Client: A phenylalanine on a loop marks this site on my target, a Streptomyces NUDIX hydrolase.

The target sequence is: MQTERDHFTDPPPRRLGALGIIRNSAGAVLMTEKASDALRGEERKPWFHPGGCVEENEPLLDGLVRNVSAKLGITPKPGRLLAVHHMYDQQHKTHLSKEGINFLFDCGVIDEDTPFVFGGSIQGALWMLPDELDEHLTPFTAARTHAALRALSGGDVEVLAGHPL

My starting minibinder, of 86 residues, is: GRVKVVINYRELLGIKKGRPMRRLNAITVELPADSPDLPFFREQRARIEALAARMRASSDPAELARLQAETRALAEEVLERKRALQ

Predicted starting complex, target first:
Amino acid sequence: MQTERDHFTDPPPRRLGALGIIRNSAGAVLMTEKASDALRGEERKPWFHPGGCVEENEPLLDGLVRNVSAKLGITPKPGRLLAVHHMYDQQHKTHLSKEGINFLFDCGVIDEDTPFVFGGSIQGALWMLPDELDEHLTPFTAARTHAALRALSGGDVEVLAGHPL
Amino acid sequence: GRVKVVINYRELLGIKKGRPMRRLNAITVELPADSPDLPFFREQRARIEALAARMRASSDPAELARLQAETRALAEEVLERKRALQ
């Protein structure tokens, strides 16, 4: 048996995610509350960007639309890339979260009173102003959100690396 | 056929720098169109929507707290009835 990996035909696995930056007219960012986070650890901040994993051979923007639609009951209008987050393996109390790459896309501005239909283990949502992010989000979730907001204000697309918590 | 009732409401999580932080909630109930429970869910939605309108119009913290408590009570009644149908 050959032990050398052929990266073209048998690459190392990485999970891909597509996440949306959805804002209201006040500039607050929509964050979703994951119900399943209660089963993964005891000191967890449950707020995450809407979006999710991209399936095999699924285009990133299709995965974004599918996940946001399933979780919030709205159809986003994806725009440009805002940030990339390379997440290393991270040991949690109850599981190992494997290496992955999340792509954060602009999904524009929607009415703050837009009704939602929650799905996919989402139990709520919260509009967070930029100065509220650090209090409620993990350091890396806050950092990638700030990076996305910098890109929206004319900055470059930033690539961040590290653990998602 | 079947009818879907979606009830959206907000829940106060706290106040930061004088700004209330409100969690957005949605309860979805799907019932046969002739269900005897359908009037209950539609009435609760209407009552919750009316409370939401009053909260948007208010700047009085005591009034907002009362309206939030009433909204939560109505939402709990909806969740209890929904569980009973499952």

Consultant: Every structure and outcome here is computed, not measured. Each trial mutates the binder and is compared with the parent sequence, meaning the best design so far.

Client: I'm thinking about Asn8Val, Arg23His and Leu24Val. On the target, Asn8 touches Pro115 and hydrogen-bonds to the Phe116 backbone, Arg23 pairs with Glu33 and bonds to the Gln123 backbone, and Leu24 rests against Phe116 and Ala125. Worth it?

Consultant: Probably not; binding is predicted to fall sharply, with no reliable placement of the binder. Valine cannot make asparagine's side-chain hydrogen bond, and histidine is shorter than arginine and mostly neutral, so several losses may combine.

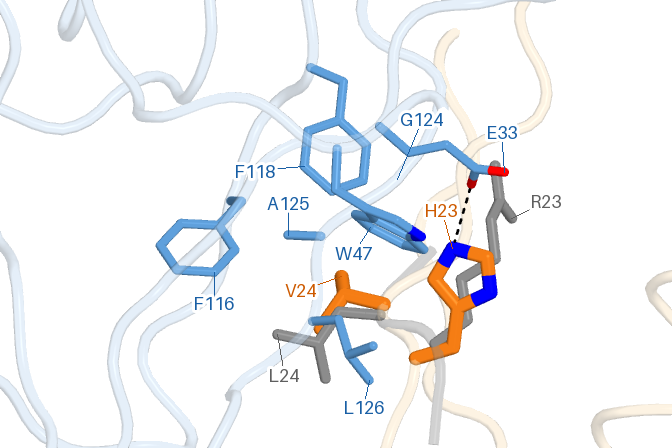
Leu24Val and Arg23His near target Glu33, Phe116 and Ala125, with old side chains gray, new ones orange and target residues blue. These views use one predicted model apiece and draw its polar contacts as dashes; the discussion ignores those that don't recur across predictions.

Client: Would I regret ordering Met21Tyr with Arg23Gln? Met21, on the binder's second strand, lies against target Leu126, Glu132 and His136.

Consultant: Probably; predicted binding gets far worse, and no convincing complex forms. Glutamine lacks the charge to pair with target Glu33, and tyrosine may fit poorly where flexible methionine sits.

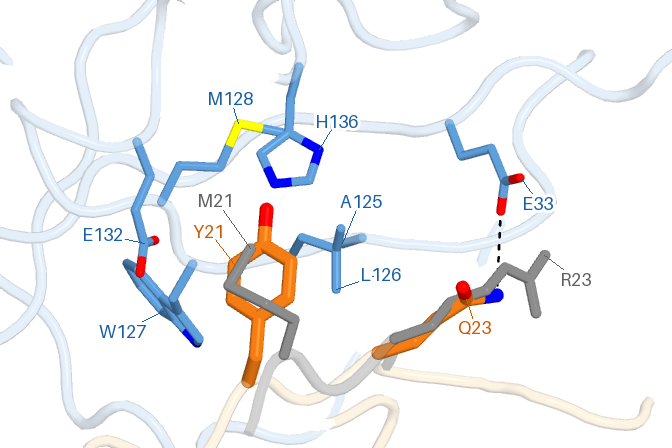
Arg23Gln and Met21Tyr near target Glu33, Leu126 and His136.

Client: On the first strand, Val6 touches target Val117, and Lys16 pairs with target Glu135. After Val6Trp, Lys16Asp and Leu24Tyr, does it bind more or less avidly?

Consultant: Much less avidly, the prediction suggests, and its position is uncertain. Aspartate could repel Glu135, while the two aromatics may crowd the interface.

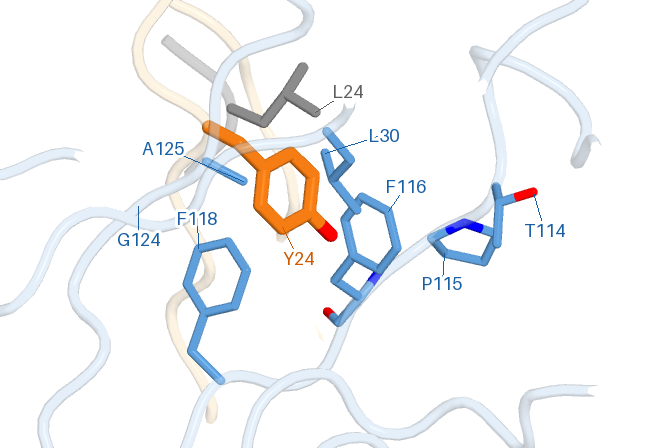
Leu24Tyr, laid onto the earlier design's pose, near target Phe116, Phe118 and Ala125.

Client: What do Lys16Asp, Arg23Phe and Arg56Lys do to binding? Arg56, on the first helix, only grazes target Asp113.

Consultant: They greatly weaken modelled binding, leaving no dependable arrangement. Removing the positive partners of target Glu135 and Glu33 is a plausible cause.

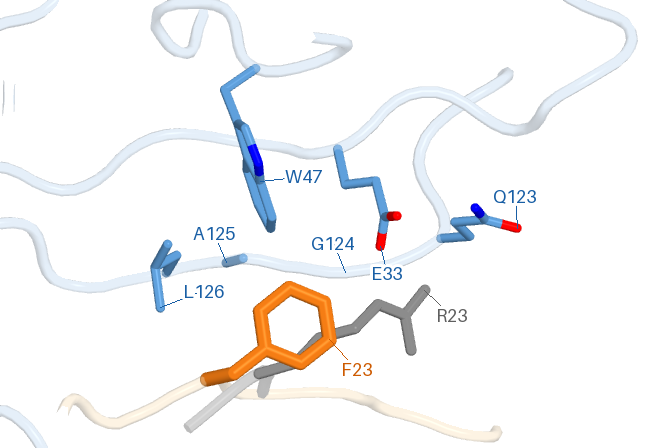
Arg23Phe near target Glu33, Trp47 and Gln123.

Client: Arg10 forms salt bridges with target Glu112 and Asp113, and Thr28 brushes target Val117. Do Arg10Tyr, Leu24Tyr and Thr28Val leave affinity intact?

Consultant: No, predicted affinity drops, and the docking is unresolved. The acidic loop loses a charged partner, and tyrosine may be too large at position 24.

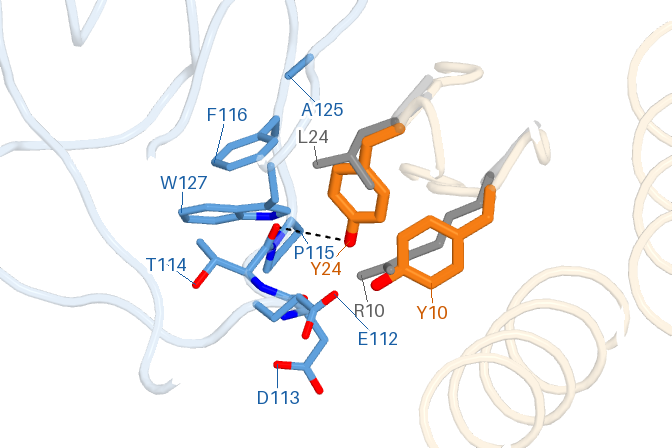
Leu24Tyr and Arg10Tyr near target Glu112, Asp113 and Phe116.

Client: Are Met21Val, Arg22Glu and Arg23Val worth trying? Arg22 has only glancing contact with target Ala125 and Leu126.

Consultant: Probably not; a steep fall in binding is predicted, without a trustworthy complex. Valines suit strands but probably lack the reach needed here, and glutamate adds negative charge near an acidic surface.

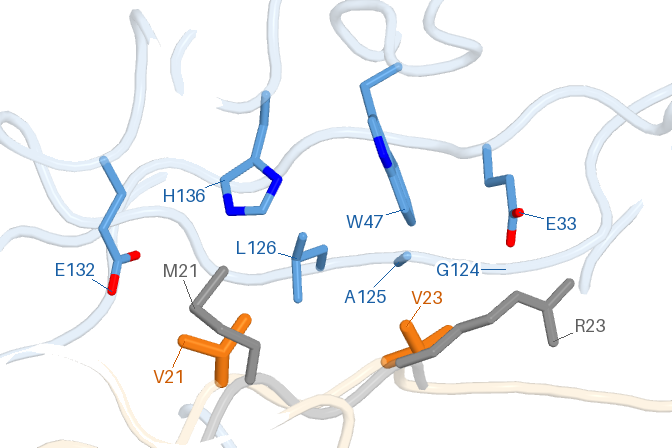
Arg23Val and Met21Val near target Glu33, Leu126 and Glu132.

Client: Is Met21Tyr with Arg23Asn something I'd regret? Those positions face target Leu126 and Glu33, respectively.

Consultant: Probably; computed binding is far worse, again with no settled placement. Asparagine is neutral like glutamine, but both trials include Met21Tyr, so lost charge and added bulk remain inseparable.

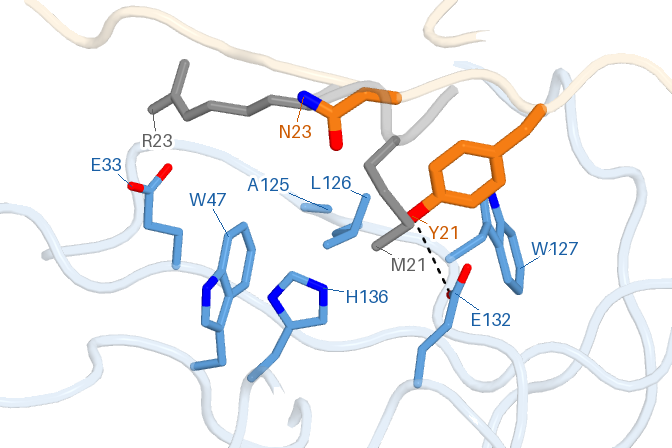
Arg23Asn and Met21Tyr near target Glu33, Leu126 and His136.

Client: Leu24, besides its packing, shares a backbone hydrogen bond with target Ala125, and Ala26 sits against target Phe118. After Leu24Ile and Ala26Ser, is binding more or less avid?

Consultant: Much more avid, by prediction, and this becomes the parent sequence. Ile24 keeps leucine's contacts, while Ser26 still meets Phe118 and adds a hydrogen bond to the target's Phe116 backbone. That bond may help, as may isoleucine's preference for strands.

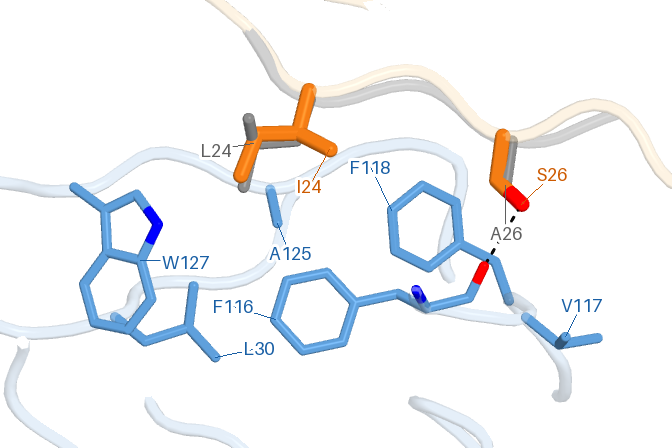
Leu24Ile and Ala26Ser near target Phe116, Phe118 and Ala125.

Client: What do Arg19Ser and Ser26Asp do? Arg19 leans on target Leu129 and pairs with target Asp131 and Glu132.

Consultant: They weaken predicted binding severely, and the binder finds no clear seat. Serine gives up those salt bridges, and aspartate may be costly to bury beside target Phe118.

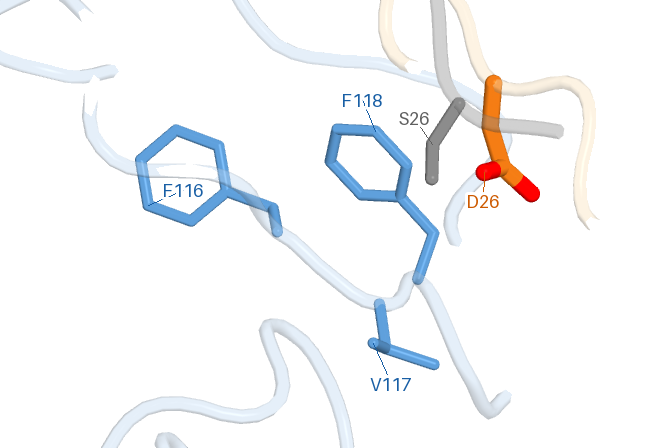
Ser26Asp near target Phe116, Val117 and Phe118.

Client: Do Val6Thr and Asn25Tyr leave affinity intact? Val6 contacts target Val117, while Asn25 skims target Phe118.

Consultant: Yes, predicted affinity is about the same, and the parent sequence stays. Thr6 still meets Val117, probably because it shares valine's shape, and Tyr25 only brushes target Phe118 and Gln123. Binder Leu13 and Met21 gain packing against target Leu126 and Glu132, respectively, without evident benefit.

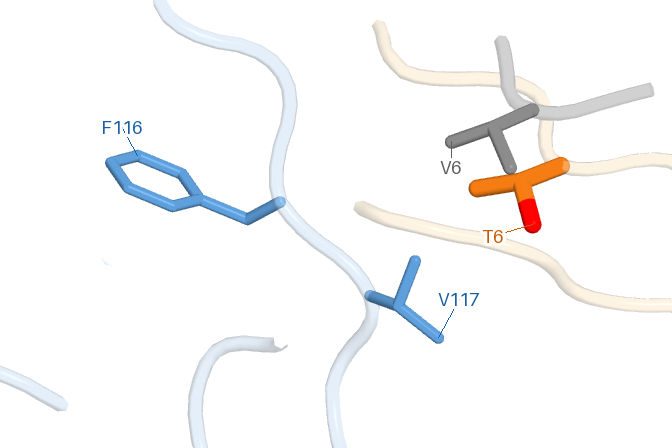
Val6Thr near target Phe116 and Val117.

Client: I'm considering Ile24Ser and Glu77Arg. Ile24 nestles against target Phe116 and Ala125; Glu77, on the second helix, has no lasting target contact. Worth it?

Consultant: Probably not; binding is predicted to fall a long way. Ser24 keeps the same neighbours and backbone bond, but presumably buries less nonpolar surface. Arg77 makes no steady contact. Binder Arg19 and Arg56 also lose salt bridges to target Asp131 and Asp113, although binder Lys17 picks up Asp131.

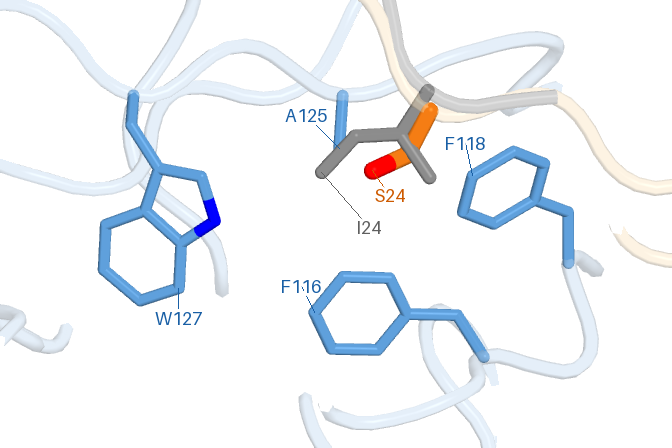
Ile24Ser near target Phe116, Ala125 and Trp127.

Client: Would I regret Arg22Phe, Asn25Gln and Gln44Met? Arg22 and Asn25 only graze the target, and Gln44, on the first helix, has no consistent contact.

Consultant: No, predicted binding improves, and all three join the parent sequence. Phe22 lightly touches target Ala125 and Leu126, Gln25 brushes target Glu33, Phe118, Gln123 and Gly124, and Met44 makes no steady contact. Binder Arg10 and Arg23 lose their bonds to the target backbone, and Arg19 loses target Asp131, so the contacts don't explain the gain.

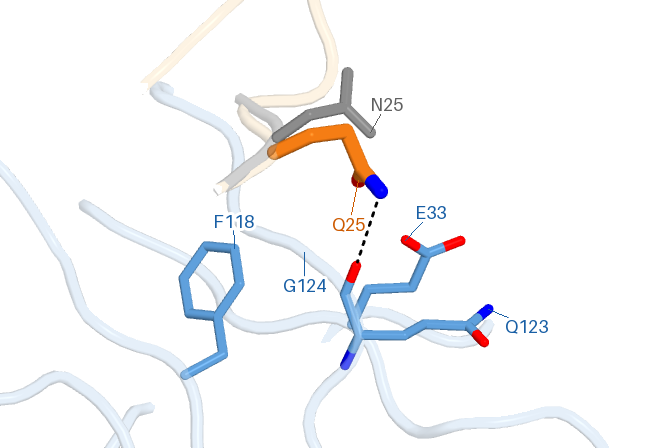
Asn25Gln near target Glu33, Phe118, Gln123 and Gly124.

Client: Asn8 engages target Pro115 and the Phe116 backbone, while Phe22 is peripheral. After Asn8His and Phe22Leu, does it bind more or less avidly?

Consultant: Far less avidly, as modelled. Yet His8 keeps both interactions, and Leu22 grazes the same residues as phenylalanine. The contacts offer no explanation.

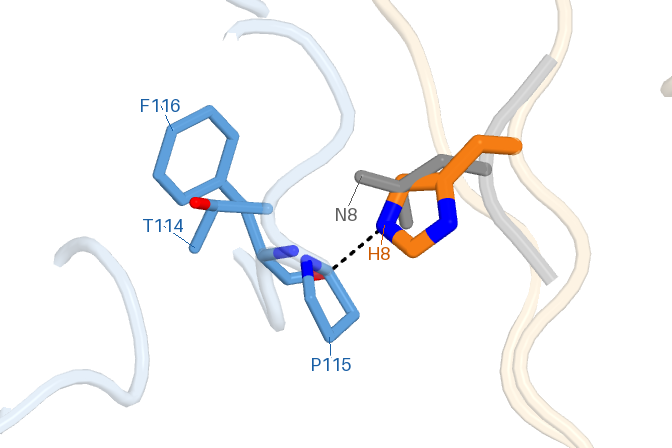
Asn8His near target Thr114, Pro115 and Phe116.

Client: What do Lys16Leu, Arg23Ala and Ser26Arg do? The present residues engage target Glu135, Glu33 and the Phe116 backbone, respectively.

Consultant: They greatly weaken predicted binding, with no credible docking. Two salt bridges become impossible, and arginine probably overfills serine's space.

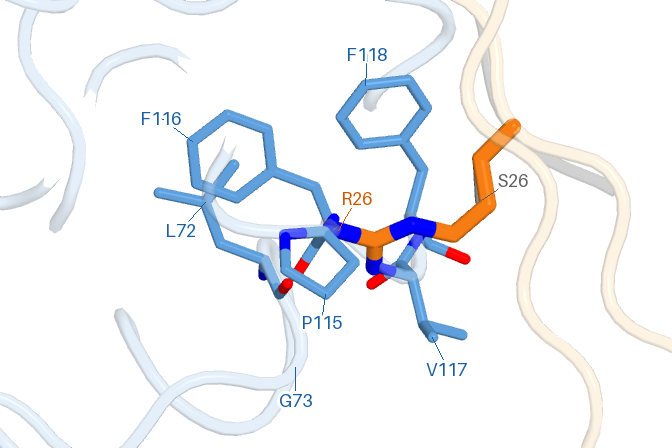
Ser26Arg, laid onto the earlier design's pose, near target Phe116, Val117 and Phe118.

Client: Do Arg10Leu, Phe22Pro and Ser26Arg leave affinity intact? Arg10 still pairs with target Glu112 and Asp113.

Consultant: No, computed affinity drops steeply, and the complex is ill defined. Leucine cannot pair with those acids, proline may disrupt the second strand, and Arg26 may again be too bulky.

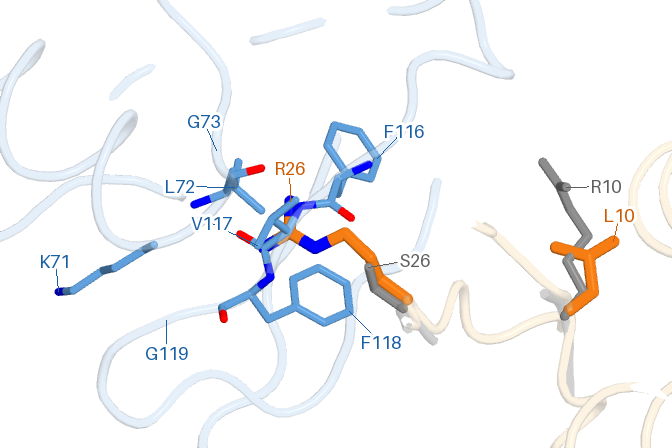
Ser26Arg and Arg10Leu, laid onto the earlier design's pose, with target Phe116, Val117 and Phe118.

Client: Is Asn8Val with Phe22Ile worth it? That replaces a partner of the target's Phe116 backbone and the ring skimming target Leu126.

Consultant: Probably not; a large loss of binding is predicted. Val8 still touches target Pro115 but loses the hydrogen bond, Ile22 stays peripheral, and binder Arg56 gains packing against target Asp113. The missing bond may matter, though every trial replacing Phe22 also fares badly.

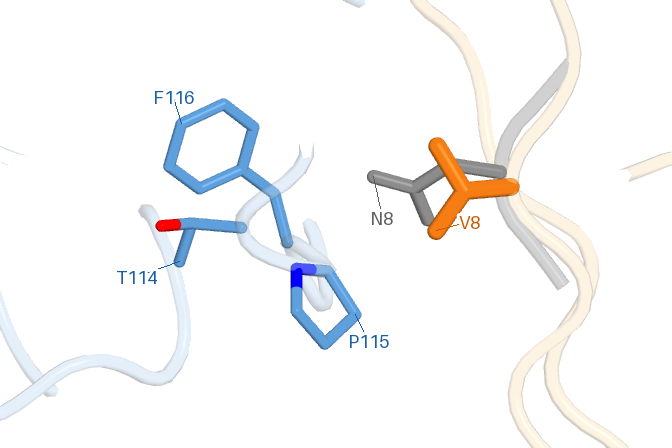
Asn8Val near target Thr114, Pro115 and Phe116.

Client: Would I regret Val6Ile, Ile24Trp and Thr28Tyr? Val6 now meets target Pro115 and Val117, Ile24 lies against target Phe116 and Ala125, and Thr28 grazes Val117.

Consultant: Probably; expected binding is far worse, with no reliable fit. All three side chains grow, and tryptophan especially could push the paired strands apart.

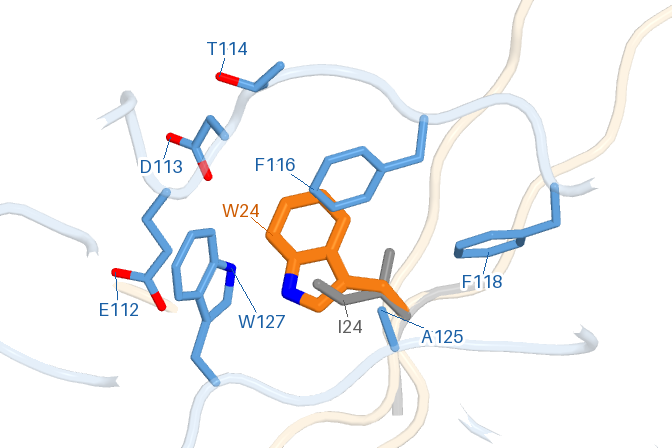
Ile24Trp near target Phe116, Phe118, Ala125 and Trp127.

Client: Which design comes out best overall?

Consultant: The one carrying Arg22Phe, Leu24Ile, Asn25Gln, Ala26Ser and Gln44Met. It is predicted to bind far better than the start, with a confidently modelled interface.

Its sequence is: GRVKVVINYRELLGIKKGRPMFRIQSITVELPADSPDLPFFREMRARIEALAARMRASSDPAELARLQAETRALAEEVLERKRALQ

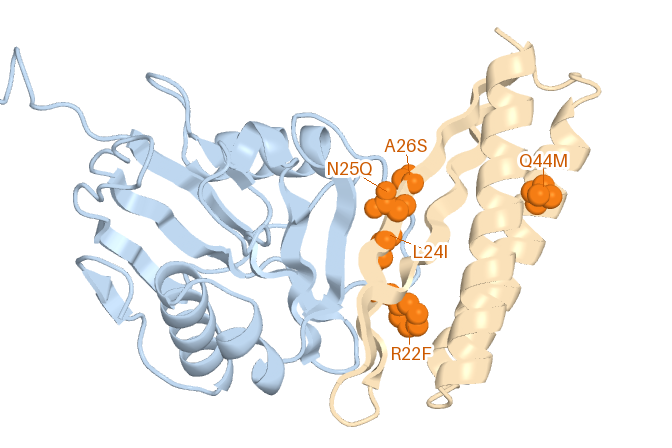
The whole final complex, with the target pale blue, the binder pale orange and side chains that differ from the start as orange spheres.

Client: So what does this target want from a binder?

Consultant: No trial isolates one mutation, so individual roles are inferred. The predictions favor a strand bonded to the target's Ala125 backbone, with a medium-sized hydrophobic residue, Ile24, against target Phe116. Compact polar Asn8 and Ser26 bond to that phenylalanine's backbone. Val6 covers target Pro115 and Val117, with threonine apparently tolerated, and flexible Met21 reaches target Leu126 and His136.

Around this core, they favor positive binder residues facing target acids: Arg10 with Glu112 and Asp113, Lys16 with Glu135, Arg19 with Glu132, Arg23 with Glu33, and Arg56 with Asp113. Binder Phe22 seems worth keeping despite its slight contact. The predictions argue against removing those charges, replacing Asn8 or Met21, putting small or aromatic residues at position 24, or putting charged ones at position 26.